Q: What is the target, and where is its binding site?

A: It is an HPr family phosphocarrier protein. The site spans two helical stretches and their adjoining loops, with a mix of hydrophobic, polar and positively charged side chains.

Q: Here is the target sequence: MRRSSRAPWRRRSRLPPDSPWRSCCRPLRRRVVPTSSELRVRLPEGVALHARPAGLFVKTAMSFQAQLTVQLDGKTANAKSILAVLALGASGGSDLTLIADGPDAAQALDALGACVAGLVE

And here is the starting design, an 84-residue minibinder: SAESRRLQREIARNTREIARLLRQMGLDAEGFARYVAKALRMFLEESDDSEGVYRWFAEDFANFVDVLRREVRAYYAARGLPPQ

The predicted pose of the binder on its target:
Amino acid sequence: MRRSSRAPWRRRSRLPPDSPWRSCCRPLRRRVVPTSSELRVRLPEGVALHARPAGLFVKTAMSFQAQLTVQLDGKTANAKSILAVLALGASGGSDLTLIADGPDAAQALDALGACVAGLVE
Amino acid sequence: SAESRRLQREIARNTREIARLLRQMGLDAEGFARYVAKALRMFLEESDDSEGVYRWFAEDFANFVDVLRREVRAYYAARGLPPQ
């Protein structure tokens, strides 16, 4: 029963209406680039994050410098830890939120998103 | 090799500690251990560097123990109990 008020896909780090960034829009100051990014992905039906799929996911995450977090139903895991990812218990069809913070965050999210989309059994 | 056997003993020790910590929170320690054992076997079968696999898992297990200790403390704090 989770009527979660925080839909997993809402995490695009941008200028939401309540962002203090809006009040500083004049070019009096240099703009600050957001340091974190999010990507919502769905596991293919019939593919859970265990054994081989989890291993591939974690190996992909380990090739990036960014801190990488995966969220499922309020649970979080370090995407670079095989034990933490297995502990999520993500089943096929689950909606995952990937969060990246670091110098290669965009590349990491692109790679992890492609990895999840290509997972088979 | 002696290093691989040392790493395997470290993994075994931390597996027992992980199981203990999971049980303190009422979680299925045996089911989790079965998933981990399957993953370790798969990586050993697919890799030419079994010592590297053991080293990766040994480091991950040690880090996960620290994570679980924090989770157990939070579990008891949420219930008004002293940390164990």

How do they fit together?

A: Every structure and outcome discussed here is a computational prediction, not a measurement. The binder uses its second and third helices to cover two target segments, one running from His50 to Met62 and the other from Ser81 to Ala87. Each candidate is compared with the parent, meaning the best design so far.

Q: What does the substitution F64G do?

A: Binder Phe64, in the third helix, rests against target Leu83 and Ala84. The candidate comes out behind in the prediction. It has no reliable placement on the target, probably because glycine removes the hydrophobic contact and can also loosen a helix.

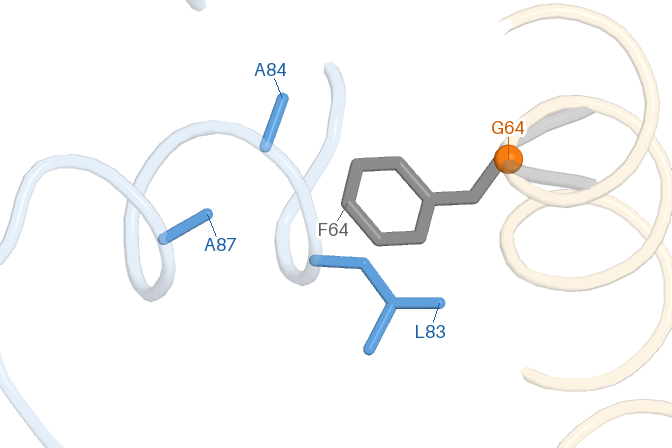
F64G is overlaid on the parent's pose near target Leu83, Ala84 and Ala87, with the old side chain in gray, the new residue in orange and target residues in blue. In every panel, a dashed line is a polar contact in that particular model; the discussion ignores those that don't recur across predictions.

Q: And F64R?

A: This replaces the same ring over target Leu83 and Ala84, and it also falls behind the parent. No dependable pose emerges. Arginine is long, but its charged tip seems a poor partner for a nonpolar patch.

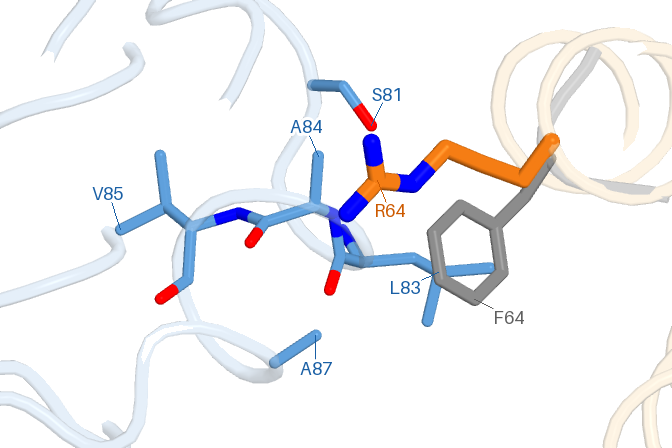
F64R is overlaid on the parent's pose beside target Leu83, Ala84 and Ala87.

Q: What about D60R?

A: Binder Asp60, in the third helix, touches target Ser81 and Leu83, hydrogen bonding to the serine and to the leucine's backbone. The prediction puts arginine behind, with its docking uncertain. A short hydrogen-bond acceptor has become a long, positive donor, which probably cannot make the same bonds.

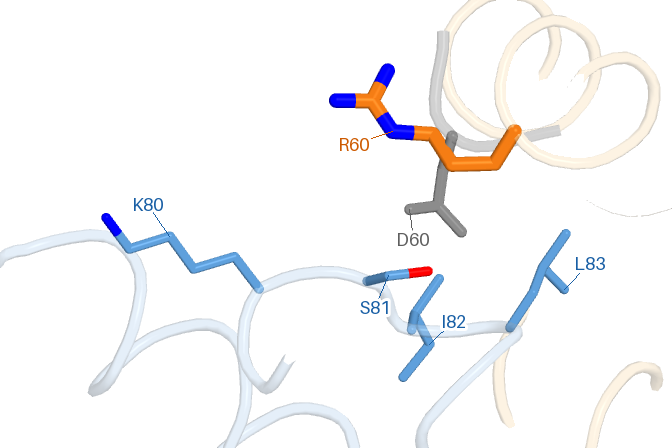
D60R is shown with target Lys80, Ser81, Ile82 and Leu83.

Q: How does D60Y fare?

A: Here tyrosine replaces the aspartate bonded to target Ser81 and Leu83, and it comes out behind. The complex is poorly defined. Tyrosine can hydrogen bond, but its ring likely carries the hydroxyl too far out.

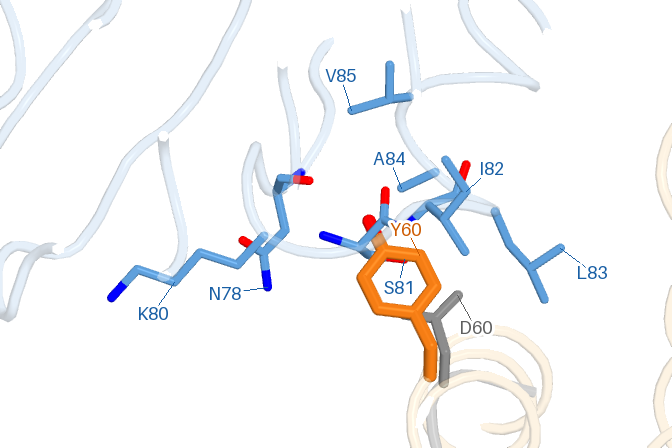
D60Y is overlaid on the parent's pose near target Ser81, Ile82 and Leu83.

Q: What happens with W56K?

A: Binder Trp56, also in the third helix, lies against target Val58 and Met62. Lysine lands behind in the prediction and gives no trustworthy pose. A flexible, charged chain presumably covers these hydrophobic residues less well than a broad ring.

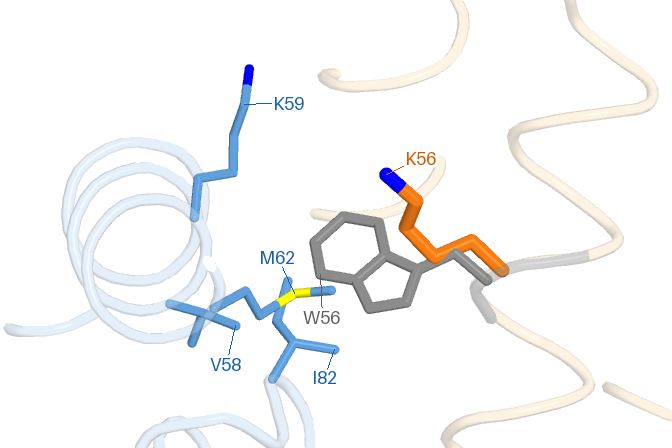
W56K is shown with target Val58, Lys59, Met62 and Ile82.

Q: And E46L?

A: Binder Glu46, in the second helix, forms a salt bridge with target Arg52. This candidate comes out behind. Its position on the target is unresolved, plausibly because leucine offers the arginine no opposite charge.

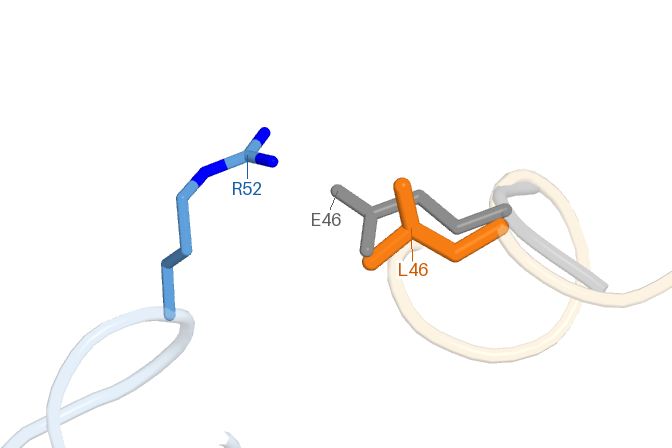
E46L is overlaid on the parent's pose beside target Arg52.

Q: What about E46R?

A: Arginine replaces the glutamate paired with target Arg52, and the prediction again places the candidate behind. No clear docking results. Like charges may repel, though the leucine result suggests that losing the salt bridge is costly enough.

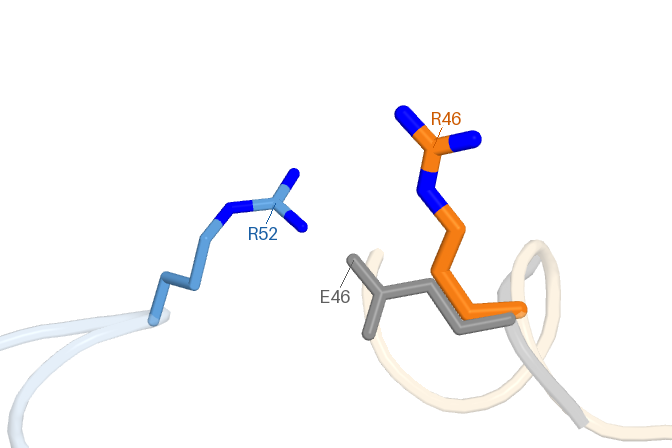
E46R is overlaid on the parent's pose next to target Arg52.

Q: How does D60H do?

A: The binder gives up the aspartate that bonds to target Ser81 and Leu83. Histidine comes out behind, without a reliable pose. Although polar, its ring probably cannot mimic a compact, negative carboxylate.

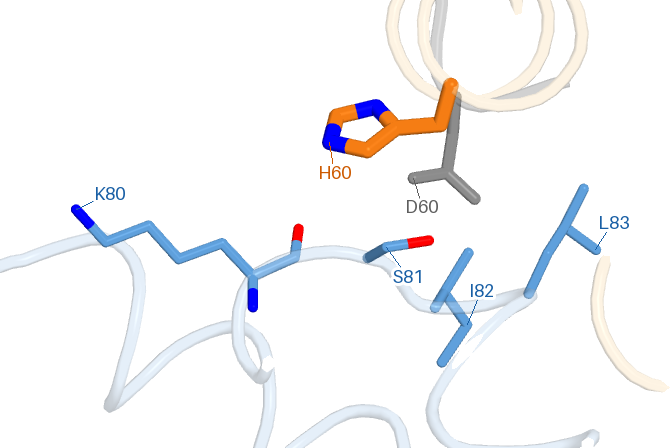
D60H is overlaid on the parent's pose with target Lys80 through Leu83.

Q: And F64L?

A: Leucine takes the place of the ring on target Leu83 and Ala84. It ends up behind in the prediction, and the binder's placement is uncertain. Hydrophobic character alone appears insufficient, so phenylalanine's reach or flat shape may matter.

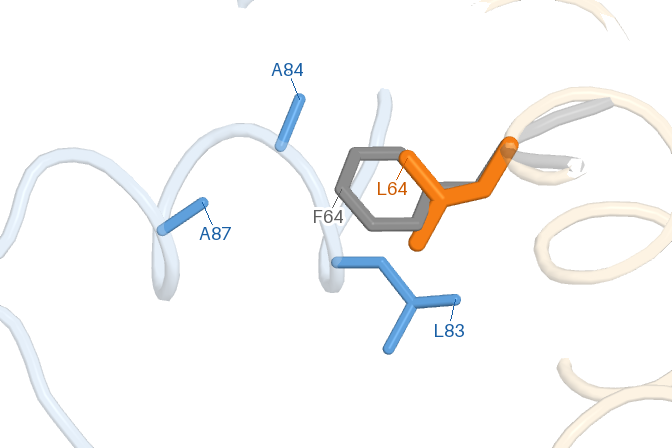
F64L is overlaid on the parent's pose near target Leu83, Ala84 and Ala87.

Q: What does M42W do?

A: Binder Met42, in the second helix, contacts target Arg52. The candidate comes out far ahead in the prediction and becomes the parent. Trp42 keeps that contact and also reaches target Gly55, Leu56 and Lys59. Its broad ring probably suits the open surface that glycine leaves on the target helix, bordered by leucine and the nonpolar stems of arginine and lysine.

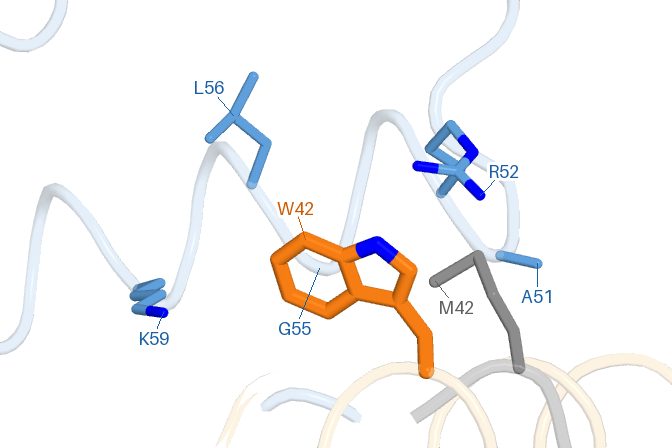
M42W is shown with target Arg52, Gly55, Leu56 and Lys59.

Q: What about D60F?

A: In this parent, binder Asp60 hydrogen bonds to target Ser81 and to the backbone of Ile82 and Leu83. Phenylalanine falls far behind, leaving no credible pose. Its side chain cannot make those bonds, and nearby hydrophobic residues apparently do not compensate.

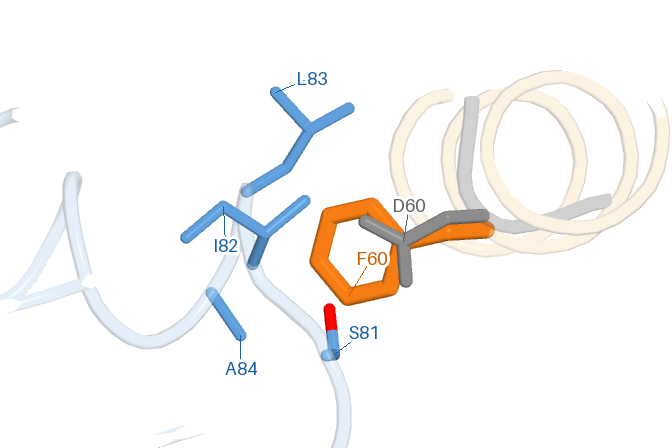
D60F is overlaid on the parent's pose beside target Ser81 through Ala84.

Q: And W42S?

A: Binder Trp42 spans target Arg52, Gly55, Leu56 and Lys59. With serine, the design comes out far behind in the prediction and cannot be placed with confidence. Serine is likely too short to reach across this surface.

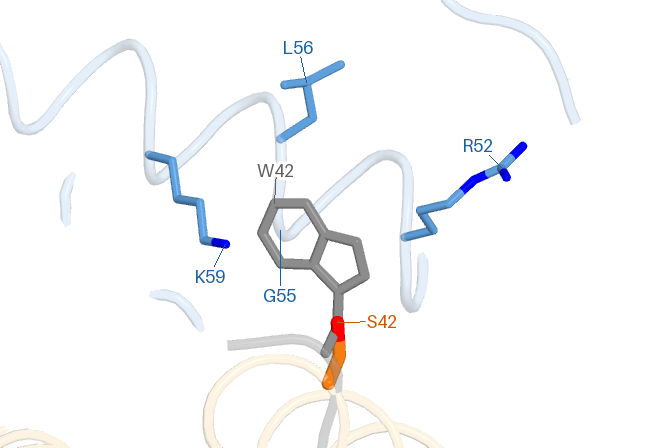
W42S is shown with target Arg52, Gly55, Leu56 and Lys59.

Q: How does Y35K fare?

A: Binder Tyr35, in the second helix, leans on target His50 and Leu86. The prediction puts this candidate far ahead, so Lys35 joins Trp42 in the parent. The lysine only grazes target Leu86 and Gly89, and these contacts do not explain the gain. One possibility is that the bulky ring fits awkwardly here.

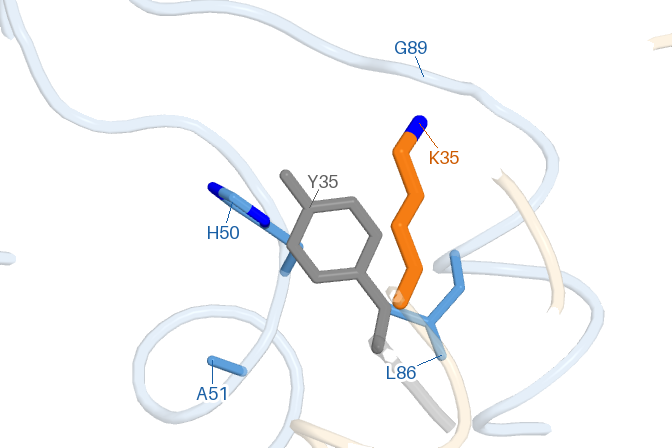
Y35K is shown with target His50, Ala51, Leu86 and Gly89.

Q: What happens with A39L?

A: Binder Ala39, in the second helix, touches target Ile82. Leucine comes out behind. It reaches target Ala51, Ile82 and Leu86, but binder Trp42 loses its contact with target Lys59. Extra bulk here may disturb the neighbouring packing, even as it adds contacts of its own.

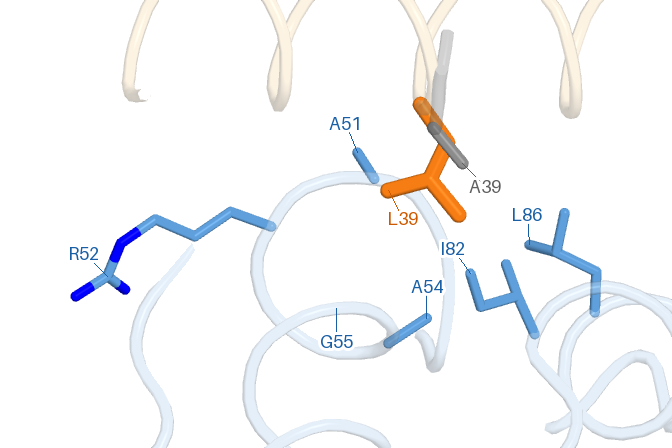
A39L is shown with target Ala51, Ile82 and Leu86.

Q: And K35G?

A: Binder Lys35 only brushes target Leu86 and Gly89. Glycine comes out far behind in the prediction. It makes faint contact with Leu86, the binder shifts, and binder Phe43 loses contact with target Lys59. Since lysine touches so little, the likelier cause is that glycine makes the helix less stable.

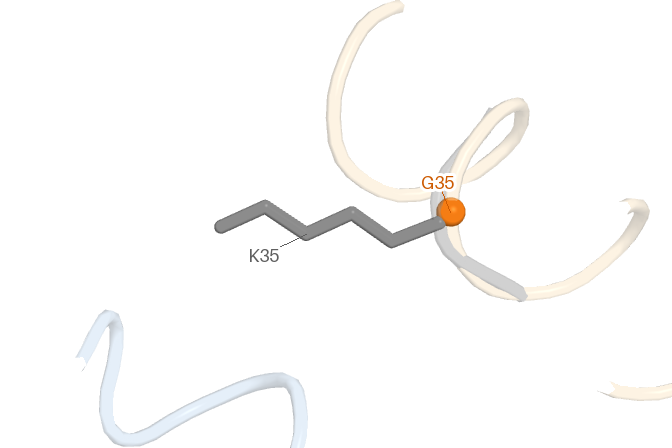
K35G is shown with the parent laid onto the candidate's pose and no target residue near enough to draw.

Q: What does W56Y do?

A: In this parent, binder Trp56 sits against target Val58, Met62 and Ile82. Tyrosine comes out ahead and is carried forward with Trp42 and Lys35. Tyr56 keeps the Met62 and Ile82 contacts and hydrogen bonds to the target backbone at Lys80 and Ile82. Elsewhere, binder Lys35 settles against target Leu86, while binder Asp60 loses its packing against Ile82. The gain probably comes from combining an aromatic surface with a well-placed hydroxyl.

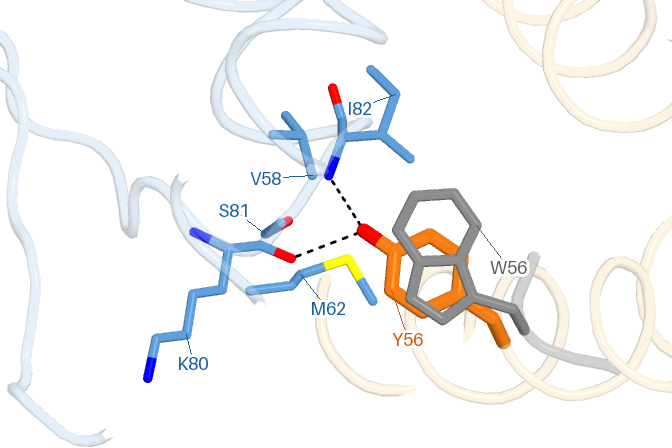
W56Y is shown with target Val58, Met62, Lys80 and Ile82.

Q: What about W42Q?

A: Binder Trp42 still covers target Arg52, Gly55, Leu56 and Lys59. Glutamine comes out about level in the prediction, and the parent keeps tryptophan. In a shifted pose, Gln42 touches target Ala51 and hydrogen bonds to the backbone of Arg52. Binder Lys38 also gains contact with Ala51, and binder Glu46 forms a salt bridge with target Lys59. These interactions may make up for the missing ring.

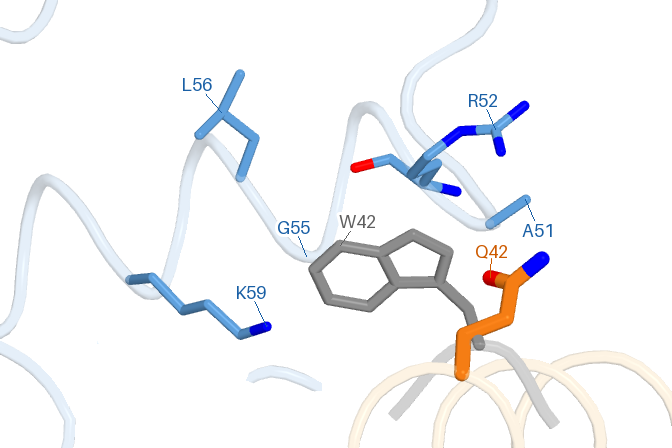
W42Q is shown with target Ala51, Arg52, Gly55, Leu56 and Lys59.

Q: And K35S?

A: Binder Lys35 now rests on target Leu86. The prediction has serine roughly even with the parent, so lysine stays. Ser35 also contacts Leu86, suggesting that neither length nor positive charge is essential here.

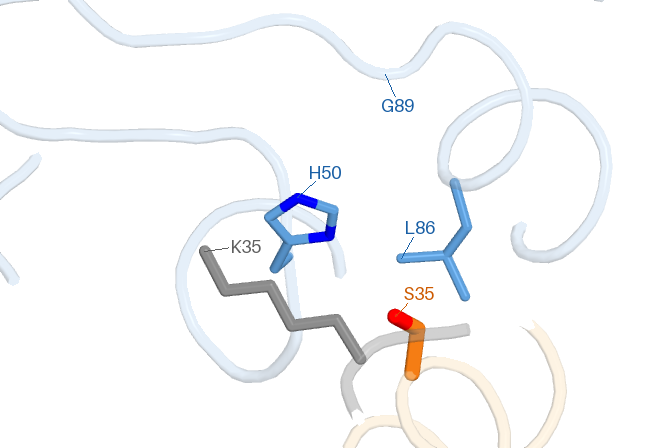
K35S is shown with target His50, Leu86 and Gly89.

Q: Which design is best overall?

A: Y35K/M42W/W56Y, which comes out far ahead of the starting design and has a confidently predicted interface. Its sequence is: SAESRRLQREIARNTREIARLLRQMGLDAEGFARKVAKALRWFLEESDDSEGVYRYFAEDFANFVDVLRREVRAYYAARGLPPQ

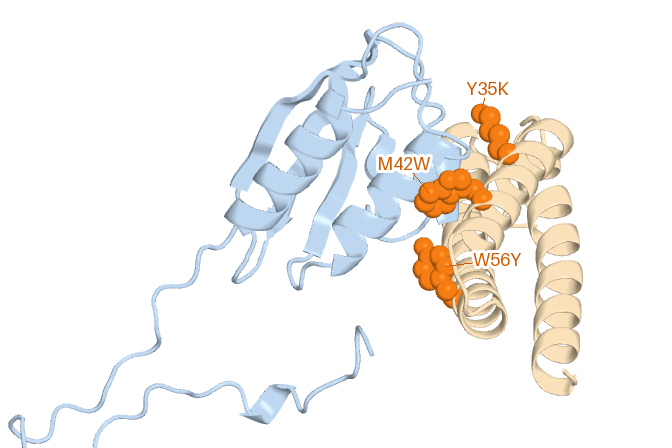
The whole final complex is shown with the target in pale blue, the binder in pale orange and the Y35K/M42W/W56Y side chains as orange spheres.

Q: What does this target want from a binder?

A: The predictions favor hydrophobic cover around target Ile82 and Leu83, together with hydrogen bonds to the backbone there. On the binder's third helix, that means aspartate at 60 rather than arginine or a ring, and phenylalanine at 64 rather than glycine, arginine or leucine. At 56 they favor an aromatic residue over lysine, with tyrosine ahead of tryptophan. Binder Phe32, Val36, Phe43, Phe57 and Phe61 complete the modelled hydrophobic face, although no substitution tests them.

On the second helix, the predictions favor glutamate at 46 over leucine or arginine near the target's positive charges. Position 42 does well with tryptophan lying over target Gly55, or with glutamine in a shifted pose, and much less well with methionine or serine. Small alanine is preferred to leucine at 39. At 35, beside target Leu86, lysine and serine serve about equally, while tyrosine and glycine are the residues to avoid.